The starting design is a 93-residue minibinder against a phage tail protein from Vibrio splendidus, or possibly one domain of it. Every structure and binding effect described here is inferred by computation, and none is observed.

Target: MAVITIAGEQLIARKQQAKQPLVIREFVLAYVPNLDPLIPPRRDQSLPTSGQIVFRSAPTRSACVNGNEVVYSLILDNTVGNFQFNWLGLVSEEGVLISANHMVVQS

Starting design: GSAPSHYAAPARVNGRRIAFFSLLPRVDKDEIEESRREYKRDVRRFLEEDEELAEFGFDLDGIEEVIDEIFDEIEESGSFDVNLIDFFFPYAN

Co-folded model of the target and the binder:
């Protein structure tokens, strides 16, 4: 289950008013114990603890599809190690956690 | 491989619709062309069948072109056992 955070909505509102782009700095992957993927994250959520974070990286690439659509991609191969995650978050260039996802455990 | 997971967080900010969503396919080097076809099919189906997302009017052909570019990059790099995490939203730079 995925949400846009309150801080994310506030940042997006400011960017829209200023006619500035929203820029994703980082994907954050975490393993949160006993996470139910059917329960949405709290909208005032912070990043998981550093012990729970299993991987973080800038997007591998980004692409503009049209004037209103941007694709950010993170490509993971076996060189980054083997880990499990059930939590994904997007962090802006300002350091704001924009969105959070509870998901079925991925390997 | 496993079916992709996909997640959406639609919202409205300053009267504009926005959405964040993530798609998590697993790509096996030995099945990369099958994975490419499955991923494009799954993304198109997800964006067409979800009532809230369908109203966004995503450029599905454009999104499929970006997916092809991603898979071309994977093939050129020679990467193995690739997981993709894509993020789409209707607010562009």
């Amino acid at each position: 289950m995925a949400v846009i955070t309150i801080a994310g909505e506030q940042l997006i509102a400011r960017k829209q008013q200023a006619k500035q782009p929203l820029v994703i700095r980082e994907f954050v992957l975490a393993y949160v114990p006993n996470l139910d993927p059917l329960i949405p994250p709290r909208r005032d959520q912070s990043l998981p603890t550093s012990g729970q974070i299993v991987f973080r990286s800038a997007p591998t690439r980004s692409a503009c599809v049209n004037g209103n659509e941007v694709v950010y991609s993170l490509i993971l191969d076996n060189t980054v190690g083997n880990f499990q995650f059930n939590w994904l978050g997007l962090v802006s260039e300002e350091g704001v956690l924009i969105s959070a996802n509870h998901m079925v455990v991925q390997s | 491989g496993s079916a992709p997971s996909h997640y959406a967080a639609p919202a409205r900010v300053n009267g504009r619709r926005i959405a964040f969503f993530s798609l998590l396919p697993r790509v096996d080097k030995d099945e990369i062309e099958e994975s490419r076809r499955e991923y494009k099919r799954d993304v198109r189906r997800f964006l067409e069948e979800d009532e809230e997302l369908a109203e966004f009017g995503f450029d599905l052909d454009g999104i499929e072109e970006v997916i092809d570019e991603i898979f071309d990059e994977i093939e050129e790099s020679g990467s193995f056992d690739v997981n993709l995490i894509d993020f789409f939203f209707p607010y562009a730079n």

The binder's third strand pairs with the target strand running from Val70 to Leu76, and binder Ile85 and Phe87 reach into a hydrophobic surface beside it. The third helix covers target Val65, Val71 and Ile75, with binder Glu69 and Glu73 forming salt bridges to target Arg61. The first two strands lie against the target's N-terminal strand. Below, residues belong to the binder unless marked as the target's.

## Design 1: position 23

Isoleucine in place of Leu23 is expected to raise affinity for the target. Leucine, on the second strand, has no lasting target contact, whereas isoleucine rests against target Met103. Its branch near the backbone suits a strand and may position it better. This becomes the working design.

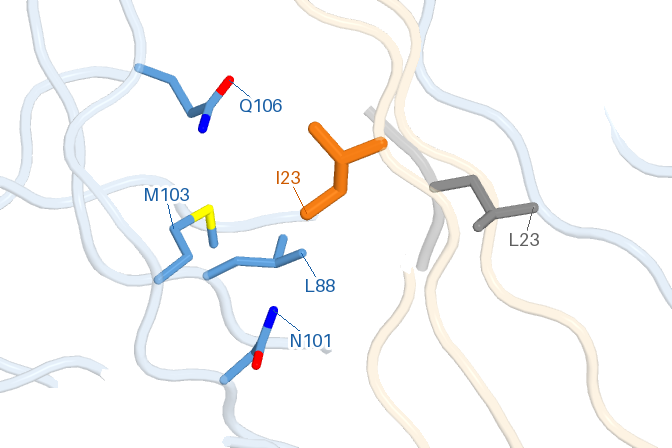
Isoleucine in place of Leu23 near target Met103, with the old side chain gray, the new one orange and target residues blue. Dashes in these pictures mark polar contacts in a single prediction; some don't hold up in repeat predictions, and the text doesn't count them.

## Design 2: positions 9, 69 and 90

Arginine in place of Ala9, aspartate in place of Glu69 and tyrosine in place of Pro90 probably impair binding. Alanine fits against target Ala2, Val3 and Ile4, but arginine only grazes Ala2. Aspartate, shorter than glutamate, loses the salt bridge to target Arg61. These losses may outweigh the tyrosine's new packing against target Asn68 and Glu69. The changes are dropped.

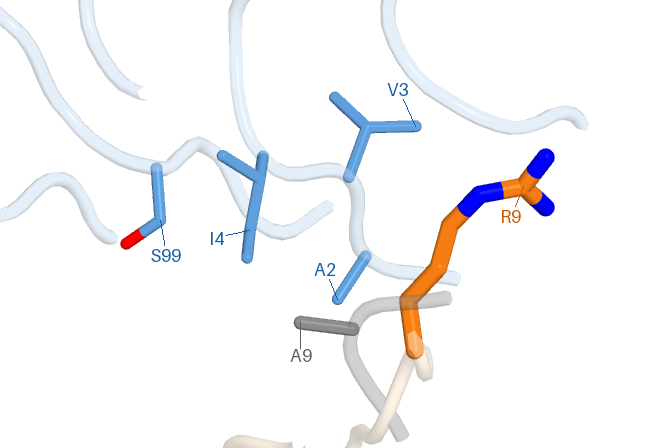
Arginine in place of Ala9, with target Ala2, Val3 and Ile4.

## Design 3: positions 16, 80 and 86

Lysine in place of Arg16, tyrosine in place of Phe80 and glutamine in place of Asp86 are predicted to be roughly neutral for affinity. Position 16 stays off the interface. Tyrosine adds contact with target Asn78, and glutamine keeps the hydrogen bond to target Ser73 while also packing against it. The extra contacts bring no evident benefit, and the working design stands.

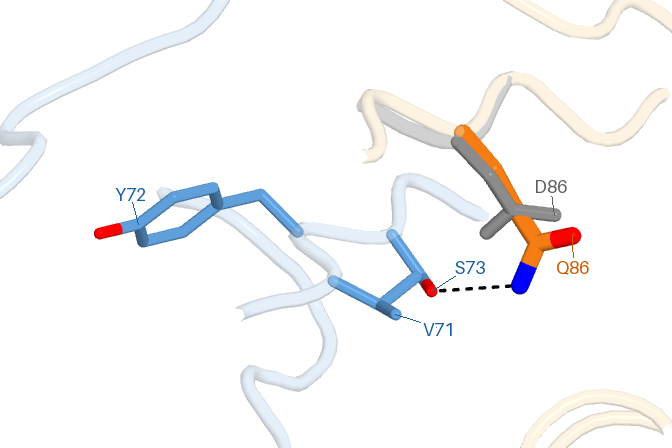
Glutamine in place of Asp86, with target Val71, Tyr72 and Ser73.

## Design 4: positions 18, 23 and 74

With arginine in place of Ile18 and Ile74, and lysine in place of Ile23, the modelled complex seems much more loosely bound. Lysine trades target Met103 for a hydrogen bond to target Gln106. Arg74 gives up close packing on target Ile75, Arg18 only brushes target Ile4, and the binder shifts. Long, charged side chains appear to be poor substitutes for this greasy packing, and none is kept.

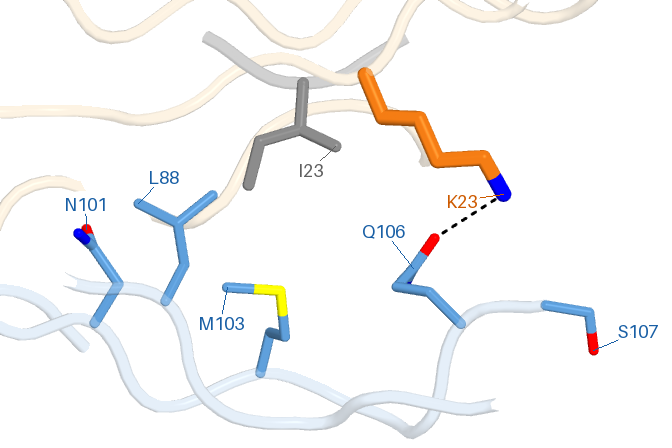
Lysine in place of Ile23, with target Met103 and Gln106.

## Design 5: positions 9, 87 and 88

The prediction for valine in place of Ala9, leucine in place of Phe87 and tryptophan in place of Phe88 is much poorer binding. Valine retains target Ile4 but loses Ala2 and Val3, again suggesting little room at position 9. Leucine adds target Phe27 and tryptophan adds target Val65, so their contacts do not explain the decline. All three are discarded.

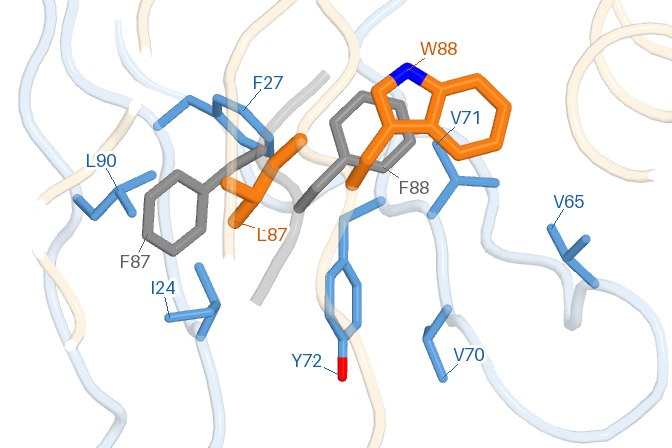
Leucine in place of Phe87 and tryptophan in place of Phe88, with target Phe27, Val65, Val71 and Tyr72.

## Design 6: positions 13, 23 and 86

The model suggests that leucine in place of Val13, valine in place of Ile23 and serine in place of Asp86 leave affinity lower than before. Leucine preserves the contact with target Ile12, but valine leaves target Met103 for Gln106. Serine seems too short to maintain the packing on target Val71 or the hydrogen bond to target Ser73. The working design is unchanged.

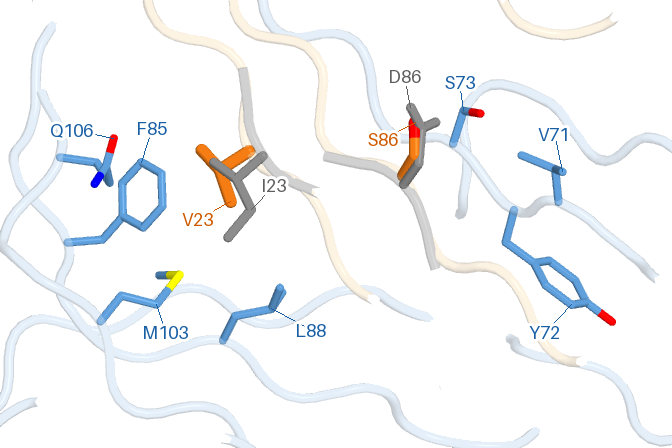
Valine in place of Ile23 and serine in place of Asp86, with target Val71, Ser73, Met103 and Gln106.

## Design 7: positions 21, 85 and 89

Tryptophan in place of Phe21 and Phe89, with leucine in place of Ile85, is expected to lower affinity sharply. The binder adopts a different pose. Position 85 loses its hydrophobic cluster, including target Phe27, Leu29 and Leu74, while Trp21 takes over backbone pairing with target Tyr72. The larger rings may not fit the original arrangement, and the design is set aside.

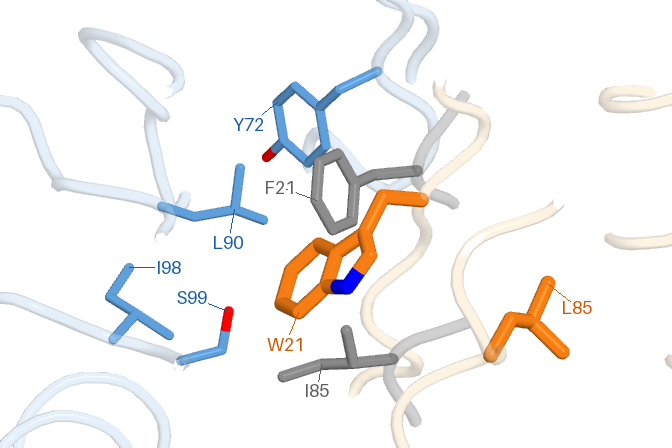
Tryptophan in place of Phe21 and leucine in place of Ile85, with target Tyr72, Leu90 and Ser99 and the old binder overlaid on the new pose.

## Design 8: positions 7, 82 and 86

Phenylalanine in place of Tyr7 and Val82, with glutamine in place of Asp86, probably impairs binding. Position 7 lets go of target Asn101 and Met103, and nearby Ala9 loses packing too. Phe82 gains contact with target Ile75 and Asp77, and glutamine behaves as in design 3. The loosened first strand is a plausible cause. Nothing carries forward.

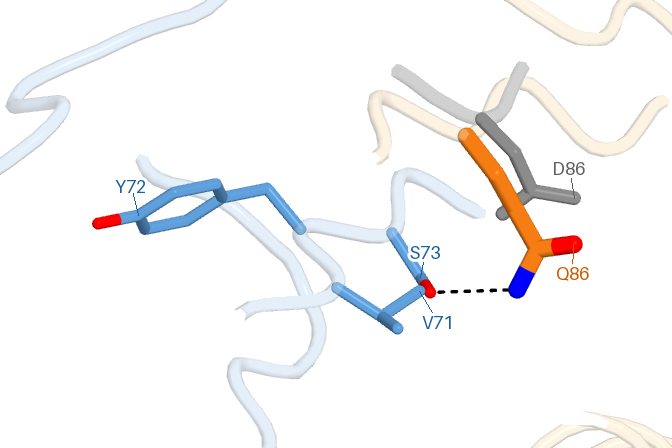
Glutamine in place of Asp86 beside target Val71 and Ser73.

## Design 9: position 8

Proline in place of Ala8 is predicted to reduce affinity. Alanine only skims target Ala2, but proline has no steady contact, and Ala9 loses target Val3. Proline restricts the backbone and lacks an amide hydrogen, so it may distort the first strand here. Alanine stays.

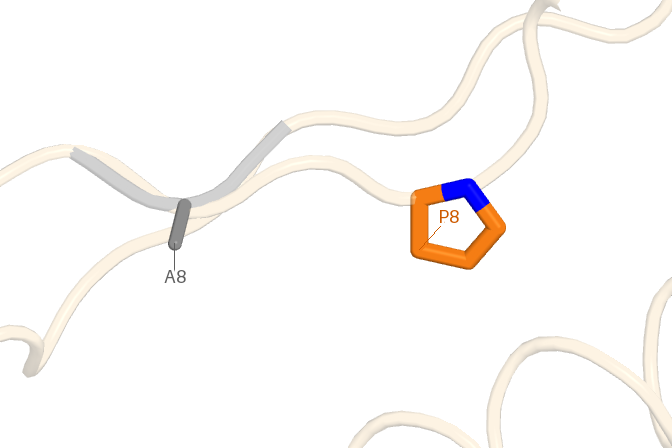
Proline in place of Ala8, with the old binder overlaid on the new pose and no target residue near enough to draw.

## Design 10: positions 19, 69 and 70

With arginine in place of Ala19 and Glu69, and valine in place of Ile70, the modelled complex seems far more loosely bound. The salt bridge to target Arg61 gives way to neighbouring positive charges, which should repel. Valine also leaves that arginine for target Ile75. Arg19 packs against target Ile4, apparently without compensating, and the changes are dropped.

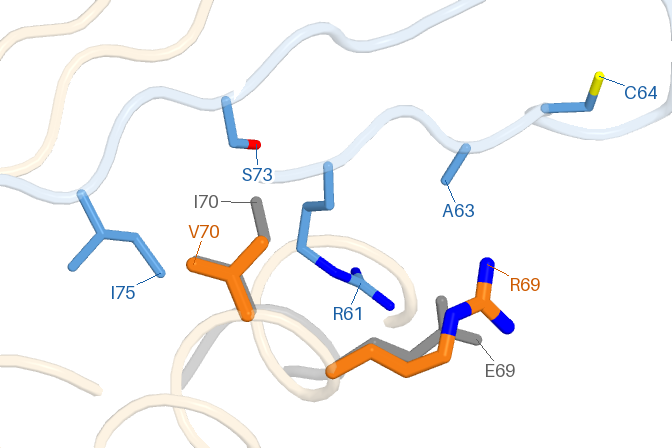
Arginine in place of Glu69 and valine in place of Ile70, with target Arg61 and Ile75.

## Design 11: positions 32, 83 and 87

For leucine in place of Ile32 and Asn83, with tyrosine in place of Phe87, the prediction is improved binding. Position 32 remains off the interface. Leu83 keeps its backbone pairing with target Leu76 and extends its hydrophobic contact to target Phe85. Tyrosine preserves the ring's packing on target Tyr72 and Leu90, adds Phe27, and hydrogen-bonds to target Ser99. Elsewhere, Pro10 gains backbone pairing with target Ile4. All three changes enter the working design.

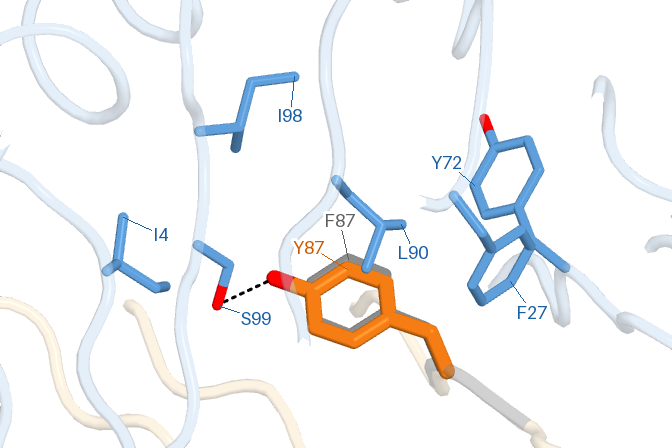
Tyrosine in place of Phe87, with target Phe27, Tyr72, Leu90 and Ser99.

## Design 12: position 82

The model suggests that glycine in place of Val82 leaves affinity much lower than before. Valine only lightly touches target Ile75, Leu76 and Asp77, so little direct contact is lost. Glycine may instead make the loop leading into the third strand too flexible. The distant pairing of Pro10 with target Ile4 also disappears. Valine is retained.

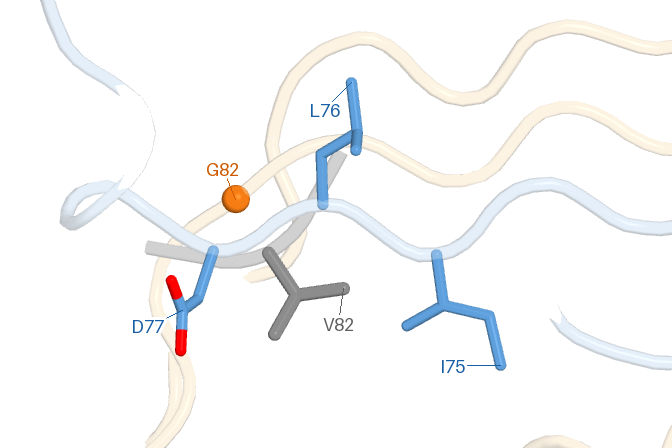
Glycine in place of Val82, with target Ile75, Leu76 and Asp77.

## Design 13: positions 13, 86 and 90

Asparagine in place of Val13, glutamine in place of Asp86 and glycine in place of Pro90 are expected to raise affinity. Glutamine again adds packing on target Ser73, but it also appears in designs 3 and 8, which do not improve. Asparagine loses most contact with target Glu9, and glycine, like proline, only grazes target Asn68 and Glu69. The contacts single out no cause, and the three carry forward together.

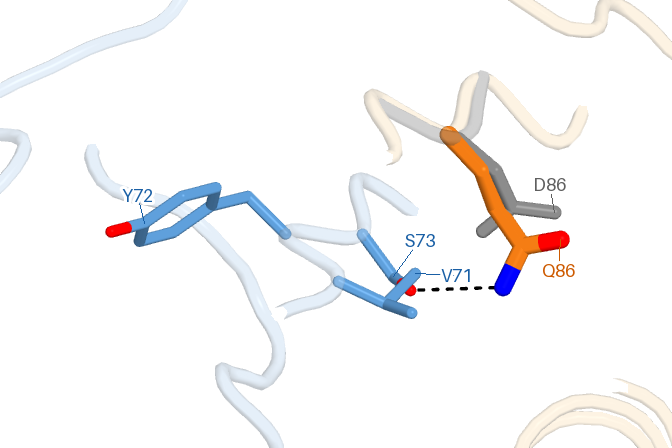
Glutamine in place of Asp86 alongside target Val71, Tyr72 and Ser73.

## Design 14: positions 74, 82 and 89

Valine in place of Ile74, threonine in place of Val82 and tyrosine in place of Phe89 probably impair binding. The shorter valine scarcely reaches target Ile75, and threonine loosens the contact with target Asp77. Tyrosine keeps its backbone bond to target Val70 but stops packing against it. These small losses may add up, and the working design stands.

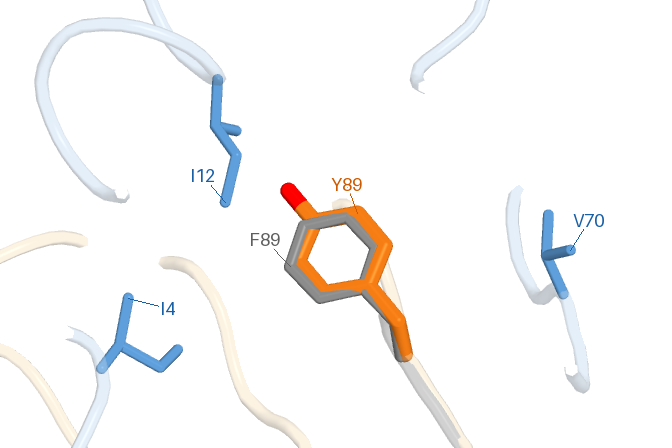
Tyrosine in place of Phe89, with target Ile4, Ile12 and Val70.

## Design 15: position 12

Phenylalanine in place of Arg12 is predicted to reduce affinity greatly. Arginine lies against target Ile6 and Arg43, with a backbone hydrogen bond to target Glu9. Phenylalanine moves onto target Ile4 and Ile12, while Tyr7 and Ala9 lose contacts. The new hydrophobic packing seems to come at the cost of seating the first strand, so arginine stays.

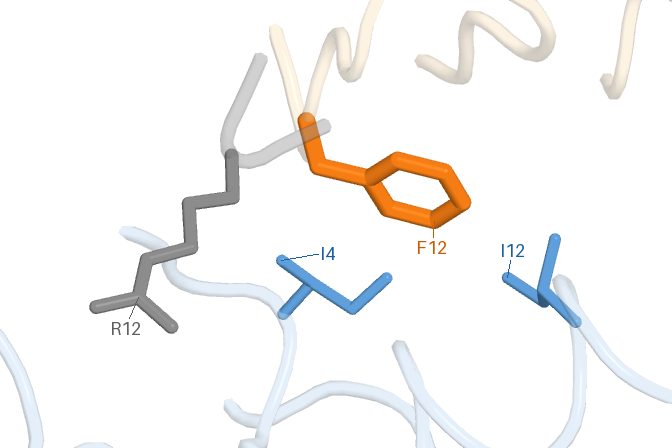
Phenylalanine in place of Arg12, with target Ile4 and Ile12 and the old binder overlaid on the new pose.

## Design 16: positions 10, 12 and 88

With glutamate in place of Pro10, glutamine in place of Arg12 and valine in place of Phe88, the modelled complex seems much more loosely bound. Position 10 loses its backbone bonds to target Ile4 and Arg43, perhaps because proline helps shape this stretch. Glutamine keeps target Arg43 but loses Ile6 and Glu9, while valine still contacts target Val71. The design is discarded.

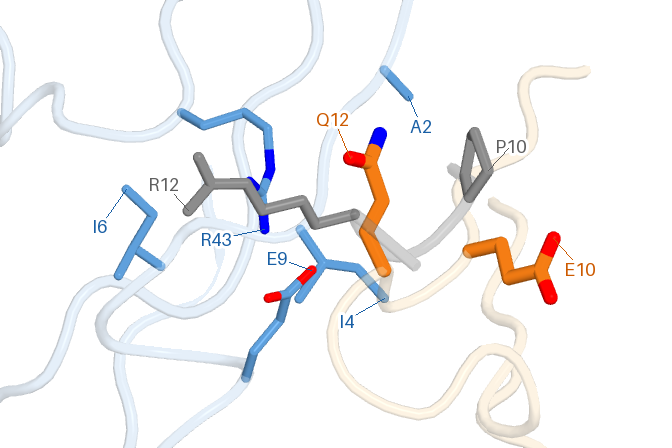
Glutamate in place of Pro10 and glutamine in place of Arg12, with target Ile4, Ile6, Glu9 and Arg43.

## Design 17: position 87

The prediction for phenylalanine in place of Tyr87 is poorer binding. This reverses one change from design 11 and isolates the hydroxyl group. The ring packs against the same residues, but the hydrogen bond to target Ser99 disappears, and first-strand contacts rearrange. That bond plausibly accounts for tyrosine's advantage, and tyrosine remains.

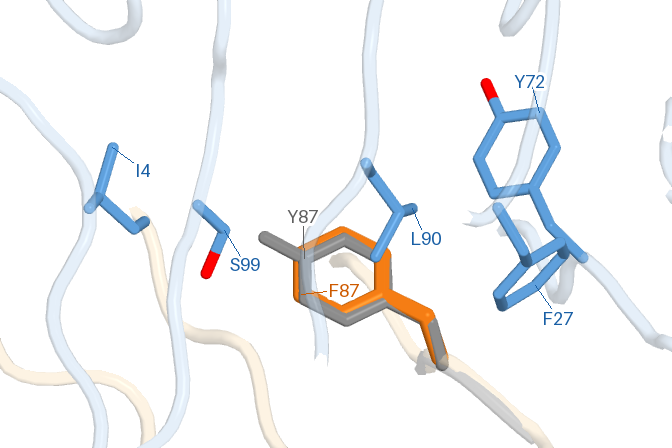
Phenylalanine in place of Tyr87, with target Phe27, Tyr72, Leu90 and Ser99.

## Design 18: positions 62, 86 and 89

The model suggests that tryptophan in place of Gly62, methionine in place of Gln86 and lysine in place of Phe89 leave affinity far lower than before. No reliable pose emerges, so the new contacts are unknown. Tryptophan might crowd target Val65, methionine is a poor hydrogen-bond partner for target Ser73, and lysine brings charge to a site that packed on target Ile12 and Val70. None is kept.

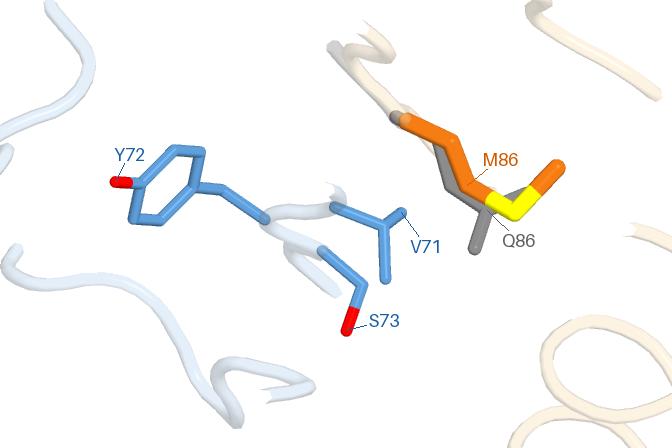
Methionine in place of Gln86, with target Val71, Tyr72 and Ser73.

## What the target wants

Design 13 is the best overall, with a confidently modelled interface and much stronger predicted binding than the start. It carries Asn13, Ile23, Leu32, Leu83, Gln86, Tyr87 and Gly90.

Final design: GSAPSHYAAPARNNGRRIAFFSILPRVDKDELEESRREYKRDVRRFLEEDEELAEFGFDLDGIEEVIDEIFDEIEESGSFDVLLIQYFFGYAN

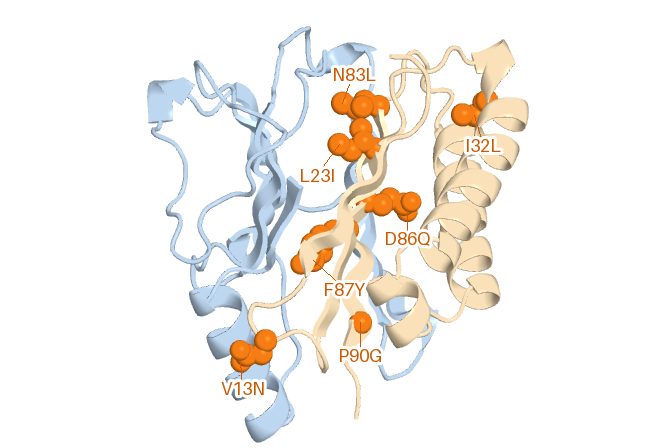
The final complex, with the target pale blue, the binder pale orange and side chains that differ from the start as orange spheres.

The predictions favor a binder strand paired with target Val70 to Leu76 and carrying hydrophobic side chains: Leu83, Ile85, Phe88 and Phe89. At position 87 they favor tyrosine, whose ring packs while its hydroxyl reaches target Ser99. Position 86 appears to suit a polar side chain long enough to bond with target Ser73. On the helix, they favor glutamates facing target Arg61 and isoleucines covering target Ile75.

Around the target's N-terminal strand, the favored arrangement has a small Ala9, with Pro10 and Arg12 beside it. Nearby, Phe21 packs on target Leu88 and Leu90, while Tyr7 and Ile23 meet target Met103.

Single changes argue against proline at position 8, phenylalanine at 12 or 87, and glycine at 82. Less certainly, since the changes come in groups, the predictions disfavor positive charge facing target Arg61, charged residues at hydrophobic contacts, and extra bulk at positions 9, 21 and 89.